Mutational analysis of an antibody Fv modelled against the EryA2 carrier domain

The target was a carrier domain of erythronolide synthase EryA2 from Saccharopolyspora erythraea, part of the assembly line that builds the core of erythromycin. The site comprised helical surfaces and an adjoining loop, where basic side chains lay among hydrophobic ones. All structures and binding outcomes described here are computational estimates, and none was measured.

Target sequence: ENLLELVANAVAEVLGHESAAEINVRRAFSELGLDSLNAMALRKRLSASTGLRLPASLVFDHPTVTALAQHLRARL

Starting Fv sequences: VH: QVQLVQSGAEVKKPGASVKVSCKGSGYTFTDDPVHWVRQAPGQRLEWIGEIDPFDADTRYNQKFKGRVTLTVDISASTAYMELSSLRSEDTAVYYCARDNLKIDVVDIWGQGTLVTVSS VL: DVVMTQSPLSLPVTPGEPASISCRSSQSLAVNPDYSALNWYLQKPGQSPQLLIYGASNRYSGVPDRFSGSGSGTDFTLKISRVEAEDVGVYYCMQDVRYPLTFGQGTKVEIK

Predicted starting complex, target first:
Amino acid sequence: ENLLELVANAVAEVLGHESAAEINVRRAFSELGLDSLNAMALRKRLSASTGLRLPASLVFDHPTVTALAQHLRARL
Amino acid sequence: QVQLVQSGAEVKKPGASVKVSCKGSGYTFTDDPVHWVRQAPGQRLEWIGEIDPFDADTRYNQKFKGRVTLTVDISASTAYMELSSLRSEDTAVYYCARDNLKIDVVDIWGQGTLVTVSS
Amino acid sequence: DVVMTQSPLSLPVTPGEPASISCRSSQSLAVNPDYSALNWYLQKPGQSPQLLIYGASNRYSGVPDRFSGSGSGTDFTLKISRVEAEDVGVYYCMQDVRYPLTFGQGTKVEIK
């Protein structure tokens, strides 16, 4: 659950939302308004927070907060 | 033909700084991060850090944080590594290398720049 | 930091014979069940490193098929099916799963 929060907070920050409460964790990032620049920023922020080297395709491979948190949990 | 060409060898005194350049050609410079790695005589390769030319975002090996600065000049397709407060143990060959994001691997290395620190 | 341990550190070989180099990591290098981010480089005398194998088993473009990589998790092997004189140098494994990126000690392959 901490990873779900971590990812939701990161998404809220890159999209300019005031809190993670505004993020629907089951909607596709494209439906949340994430573009290619925000996707790169999200990947870099999550790399900084986790210490993992994350691939450029991360957001496309794991297209929701929930899916991405599950992936990070498996890697950590 | 992807190529990274580095600046020439440097001799420095302890306490000085050195700035090594790395010019990329044969690919879109802003597509791929540049890593810096060094190899002291008889030692294993040691990762220093990386910079993404797209947004100048950097990540440093904590061992070097505070002494190393990575920058880019996009118009010259050139990355730079500056290392300050040099000591004799900083004597090494310094490499730049391209992080090929299509396959997520460091694939092409520069020819290396020998930095010698001696009194 | 992920510690990478190679063996042997020195590997004298007879030309035409096979060679095998081991690399072990202190943590799993698995990115997903099918991919481990373990790479192999060769540094020939007086040269910079060149990529041979990435993702444990993928041969980089232009690398002869006598080079192969295998392994997953924490235990990896580079094999040269038939060593040639041009294969001499120091072989390094490297992980790029976690920062900082780390290398093995190197295995010096030389003709005896």

Numbering ran sequentially along each chain rather than by an antibody scheme, and residues without a chain label belong to the target. At the start, heavy-chain CDR-H2 faced L37, M40, K44 and S47, while CDR-H3 met R53 and P55. Light-chain CDR-L3 ran along G51, L52 and R53, and CDR-L1 touched R75. A script made each candidate from the best design so far, against which it was judged, and only improvements were carried forward.

The first candidate, heavy-chain D55W+D99T+L101Y, replaced aspartates paired with K44 and R53, respectively, and a leucine that grazed A56. Predicted affinity fell sharply. No reliable binding mode emerged, so new contacts could not be assigned. Removing salt bridges to a basic site was a plausible cause, although no mutation could be blamed individually.

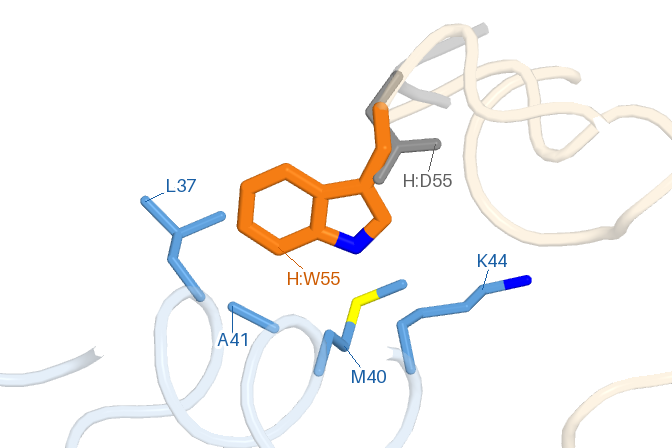
Heavy-chain D55W beside target L37, M40, A41 and K44, with the old side chain gray, the new one orange and target residues blue. In every panel, a dashed line is a polar contact in that particular model; the discussion ignores those that don't recur across predictions.

Heavy-chain R59L was combined with light-chain R98I+Y99N. The heavy-chain arginine had hydrogen-bonded to the S47 backbone, and the light-chain arginine to the R75 backbone while touching L52. The tyrosine had paired backbones with G51 and rested against L52 and R53. This candidate underperformed in silico. The S47 and R75 bonds disappeared, and the asparagine, though bonded to G51 and R53, no longer reached L52. These losses may have outweighed a new salt bridge from heavy-chain E50 to R53.

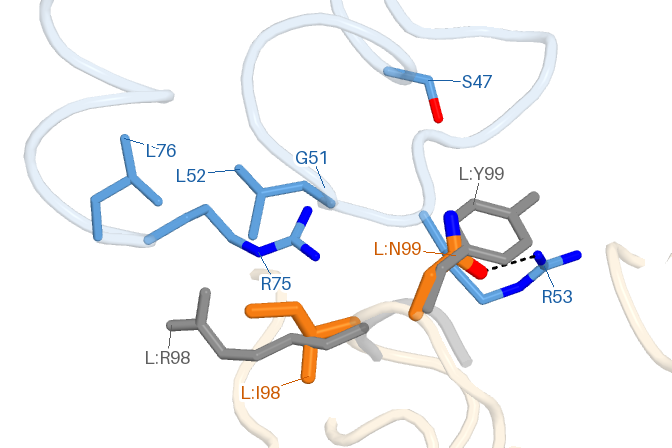
Light-chain R98I+Y99N with target S47, G51, L52, R53, R75 and L76.

Heavy-chain F54L with light-chain D96G+V97L altered a phenylalanine lying on L37 and M40, an aspartate salt-bridged to R53, and a valine paired with the R53 backbone. Predicted affinity hardly moved. The L37 contact and the salt bridge were lost, but the glycine backbone bonded to R53 and light-chain L97 reached L52, so gains and losses may have cancelled.

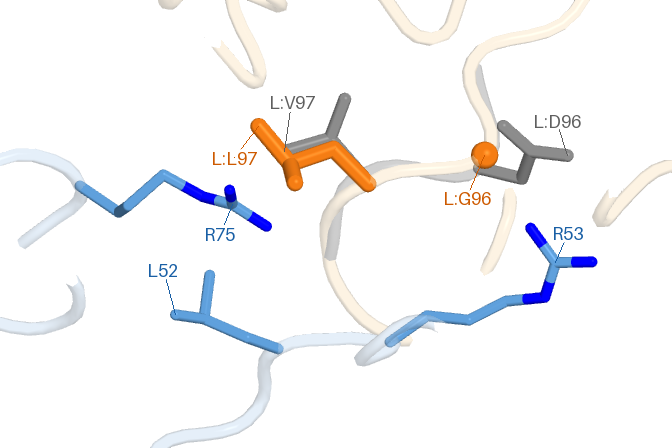
Light-chain D96G+V97L with target L52, R53 and R75.

Light-chain V31R changed the CDR-L1 valine resting against R75. The mutation was computed to be roughly neutral. The arginine kept that contact while bringing positive charge near R53 and R75, suggesting that any repulsion was mild or offset by packing.

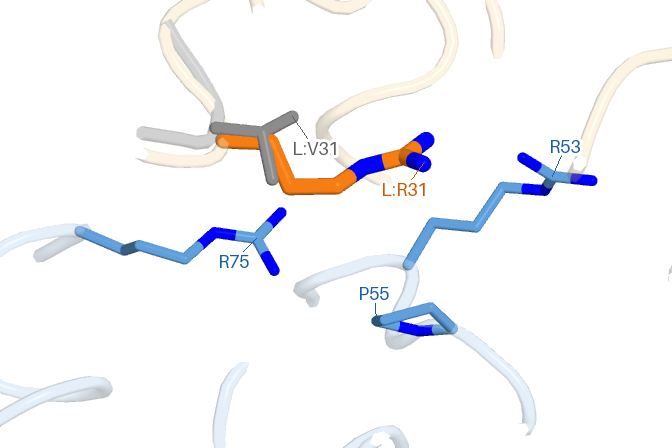
Light-chain V31R with target R53, P55 and R75.

Heavy-chain R59N+V105E replaced the arginine bonded to the S47 backbone and a CDR-H3 valine that brushed R53. The pair was computed to be unfavorable. Neither new side chain engaged the target consistently. As with the earlier leucine, asparagine was probably too short to reach S47, though the glutamate could also have contributed.

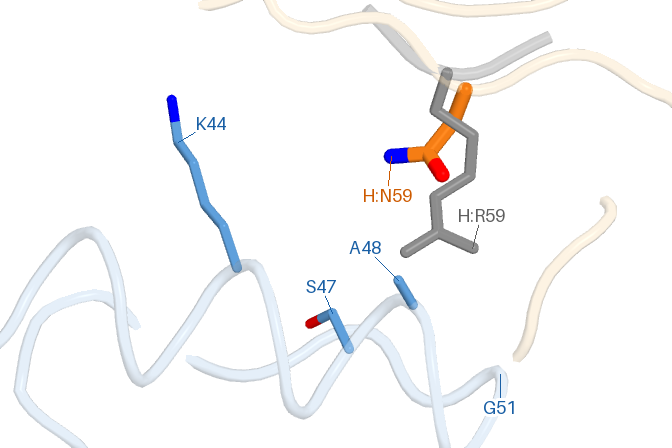
Heavy-chain R59N with target K44, S47, A48 and G51.

Light-chain D96W exchanged the CDR-L3 aspartate that both lay against R53 and paired with its charge. Predicted affinity was essentially unchanged. Tryptophan kept the packing, but the salt bridge went, as did a backbone bond from heavy-chain D104 to R53. As with glycine, the loss seemed tolerable, perhaps because heavy-chain D99 still supplied a countercharge.

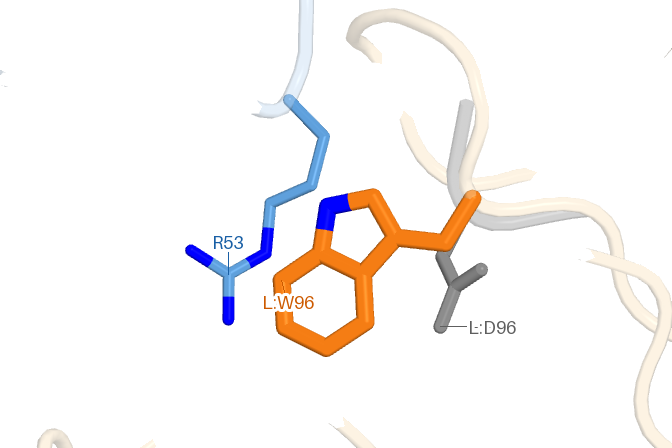
Light-chain D96W with target R53.

Heavy-chain A56D+L101K came with light-chain R98M. The alanine had made no lasting contact, the leucine had grazed A56 of the target, and the arginine had touched L52 and bonded to the R75 backbone. Predicted affinity rose, making this the best design so far. Methionine kept only the L52 contact, the aspartate stayed free of the target, and the lysine sat near the like charges of R43 and R53. Meanwhile R53 gained a salt bridge with heavy-chain E50 and packing from light-chain L101, but lost its heavy-chain D104 bond and light-chain D96 packing. An uncharged residue may have suited the surroundings of L52 and R75, but the contacts did not clearly explain the gain.

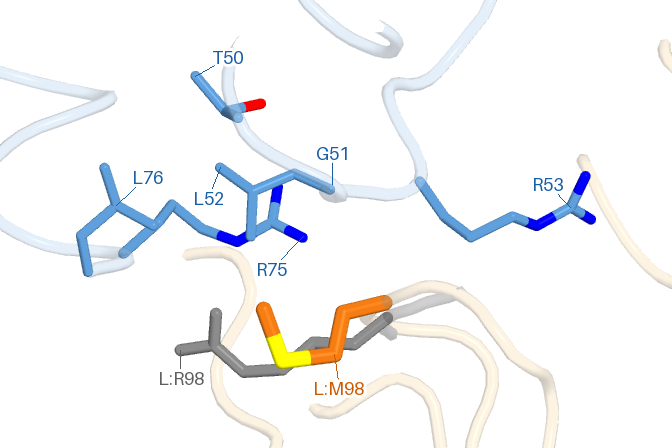
Light-chain R98M with target T50, G51, L52, R53, R75 and L76.

On this background, heavy-chain H35W and light-chain V31D replaced a CDR-H1 histidine at the fringe of R53 and the valine against R75. Predicted affinity fell. The tryptophan packed against R53 and the aspartate formed a salt bridge with R75, but the heavy-chain E50 bridge, the contact of light-chain M98 with L52 and a backbone bond from light-chain V97 to R75 were lost. The bulky ring may have disturbed its neighbors around R53.

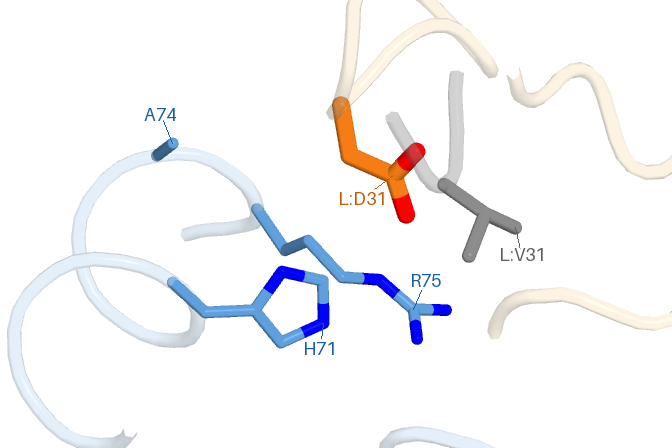
Light-chain V31D with target H71, A74 and R75.

Heavy-chain D104M with light-chain Y99N changed an aspartate lying on P55 and the tyrosine spanning G51, L52 and R53. The candidate underperformed by a wide margin in silico. Methionine still touched P55, while asparagine again kept the hydrogen bonds but lost L52. Reduced aromatic packing and one less acid near a basic surface could both have mattered.

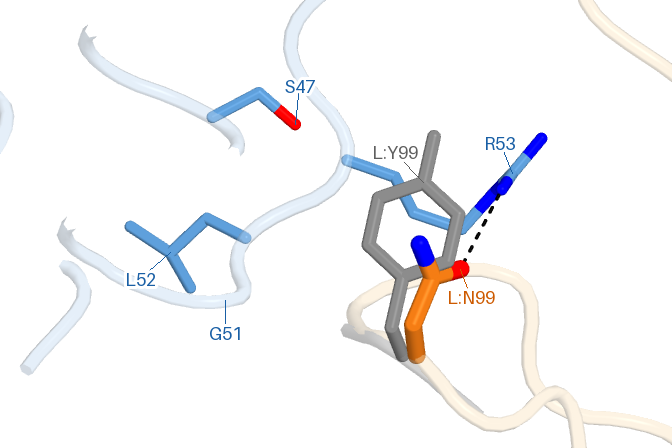
Light-chain Y99N with target S47, G51, L52 and R53.

Heavy-chain K102G and light-chain A30V involved a CDR-H3 lysine without a stable target partner and a CDR-L1 alanine that skimmed R75. The pair was computed to be slightly favorable and was carried forward. The glycine made no lasting contact and the valine remained marginal to R75, leaving the small gain unexplained.

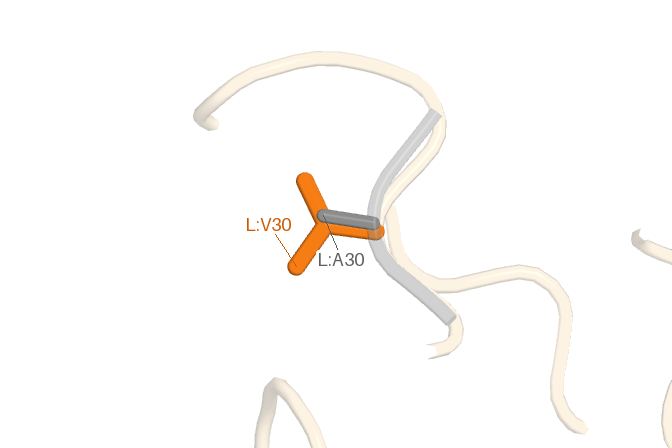
Light-chain A30V, with no target residue near enough to be drawn.

Light-chain V97Q+Y99W replaced the valine whose backbone bonded to R53 and R75, and the tyrosine along G51, L52 and R53. The result was a fall in predicted affinity. Glutamine reached L52 and bonded to R75, whereas tryptophan spread onto S47 but lost the hydrogen bonds to G51 and R53. The light-chain D96 salt bridge also broke, suggesting that CDR-L3 had shifted.

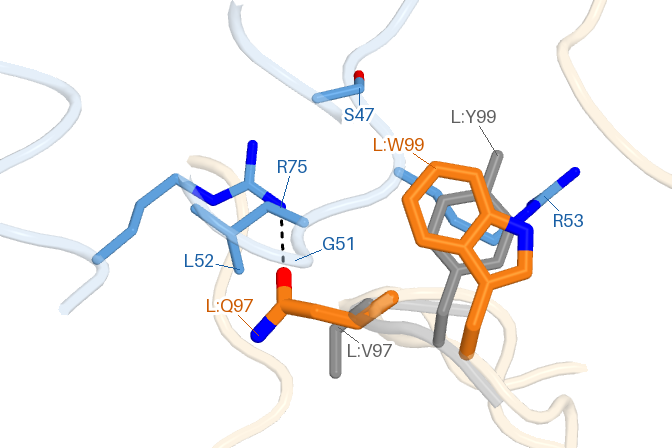
Light-chain V97Q+Y99W with target S47, G51, L52, R53 and R75.

Light-chain Y99W alone then changed the same tyrosine along G51, L52 and R53. It too underperformed in silico. Tryptophan again covered S47 and the loop at the expense of both hydrogen bonds. Since asparagine had kept those bonds but missed L52, tyrosine appeared to be the size that allowed both packing and backbone pairing.

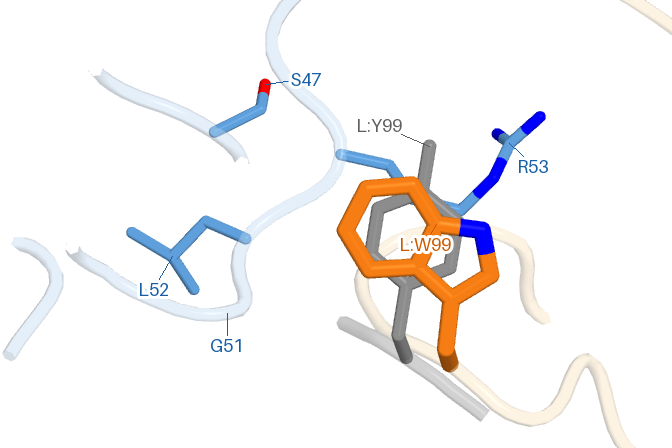
Light-chain Y99W with target S47, G51, L52 and R53.

Heavy-chain D104W replaced an aspartate that touched P55 and by now also bonded to the target's A56 backbone. The mutation was computed to be unfavorable. Tryptophan covered R53, L54 and P55, and its backbone bonded to R53, but the A56 bond and the heavy-chain E50 salt bridge disappeared. Together with the methionine result, this suggested that a small acid served better here than added hydrophobic surface.

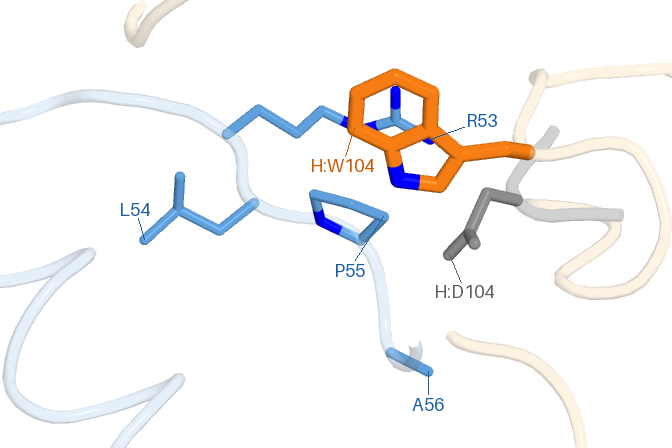
Heavy-chain D104W with target R53, L54, P55 and A56.

Light-chain V97Y changed the valine that held R53 and R75 through its backbone alone. This candidate outperformed the best design so far in silico and replaced it. Tyrosine preserved both bonds, packed against L52 and R75, and added a hydrogen bond to the R75 backbone. Heavy-chain D104 regained its bond to R53, although the heavy-chain E50 bridge was lost. Leucine and glutamine had also reached L52, so the advantage plausibly came from a ring that could lie against R75 while offering a polar hydroxyl.

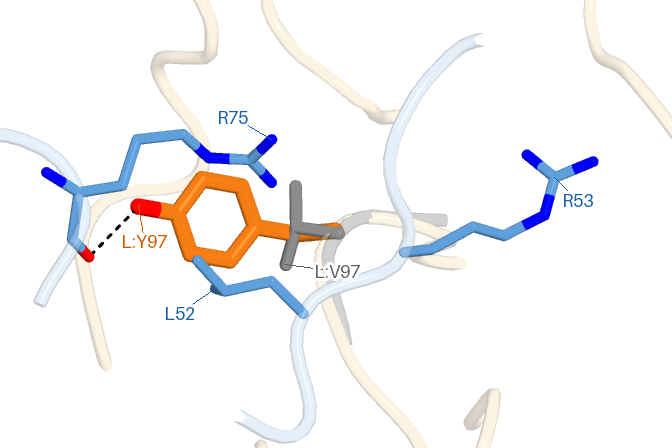
Light-chain V97Y with target L52, R53 and R75.

Heavy-chain F54L+D56A with light-chain N32S altered the phenylalanine on L37 and M40 and two residues lacking persistent target contacts. Predicted affinity stayed about level, and the mutations were not kept. Leucine again retained only M40, and the other two positions remained unengaged. Neither the L37 contact nor heavy-chain D56 therefore seemed essential.

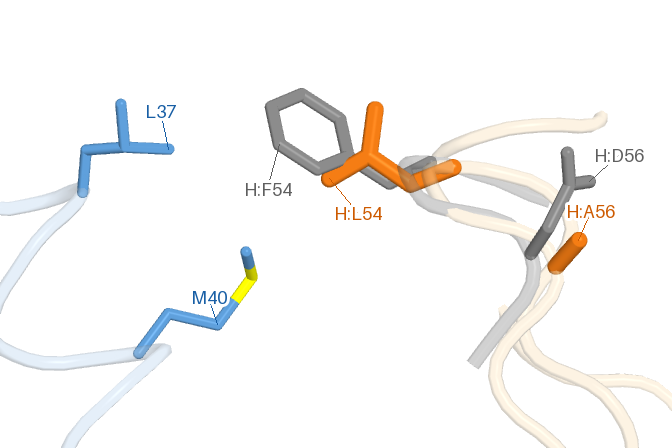
Heavy-chain F54L+D56A with target L37 and M40.

The best design overall carried heavy-chain A56D+L101K+K102G and light-chain A30V+V97Y+R98M. It far outperformed the starting Fv in silico, and its interface was modelled with confidence.

Final Fv sequences: VH: QVQLVQSGAEVKKPGASVKVSCKGSGYTFTDDPVHWVRQAPGQRLEWIGEIDPFDDDTRYNQKFKGRVTLTVDISASTAYMELSSLRSEDTAVYYCARDNKGIDVVDIWGQGTLVTVSS VL: DVVMTQSPLSLPVTPGEPASISCRSSQSLVVNPDYSALNWYLQKPGQSPQLLIYGASNRYSGVPDRFSGSGSGTDFTLKISRVEAEDVGVYYCMQDYMYPLTFGQGTKVEIK

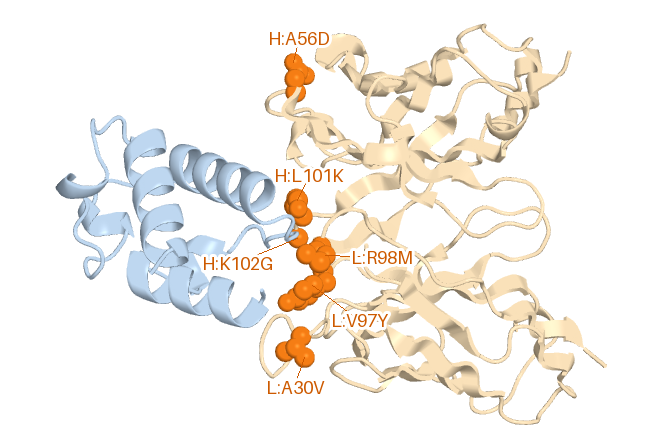
The final complex, with the target pale blue, the binder pale orange and side chains that differ from the start as orange spheres.

Taken together, the predictions favored a binder whose CDR-L3 paired backbones with target G51 and R53 while covering L52 and R75. Tyrosines at light-chain positions 97 and 99 had the clearest support, with methionine between them accepted as part of a combination. On the heavy chain, the favored designs kept D52 and D55 against target K44, D99 against R53, the long R59 reaching the S47 backbone, and the small, acidic D104 beside P55 and A56, although only the last was mutated in isolation. Heavy-chain position 54 tolerated a smaller hydrophobic residue, and light-chain position 96 did not require an acid. The predictions argued against stripping several acids from the heavy chain, shortening heavy-chain R59, or placing tryptophan at light-chain 99 or heavy-chain 104, where broader packing came at the cost of existing hydrogen bonds.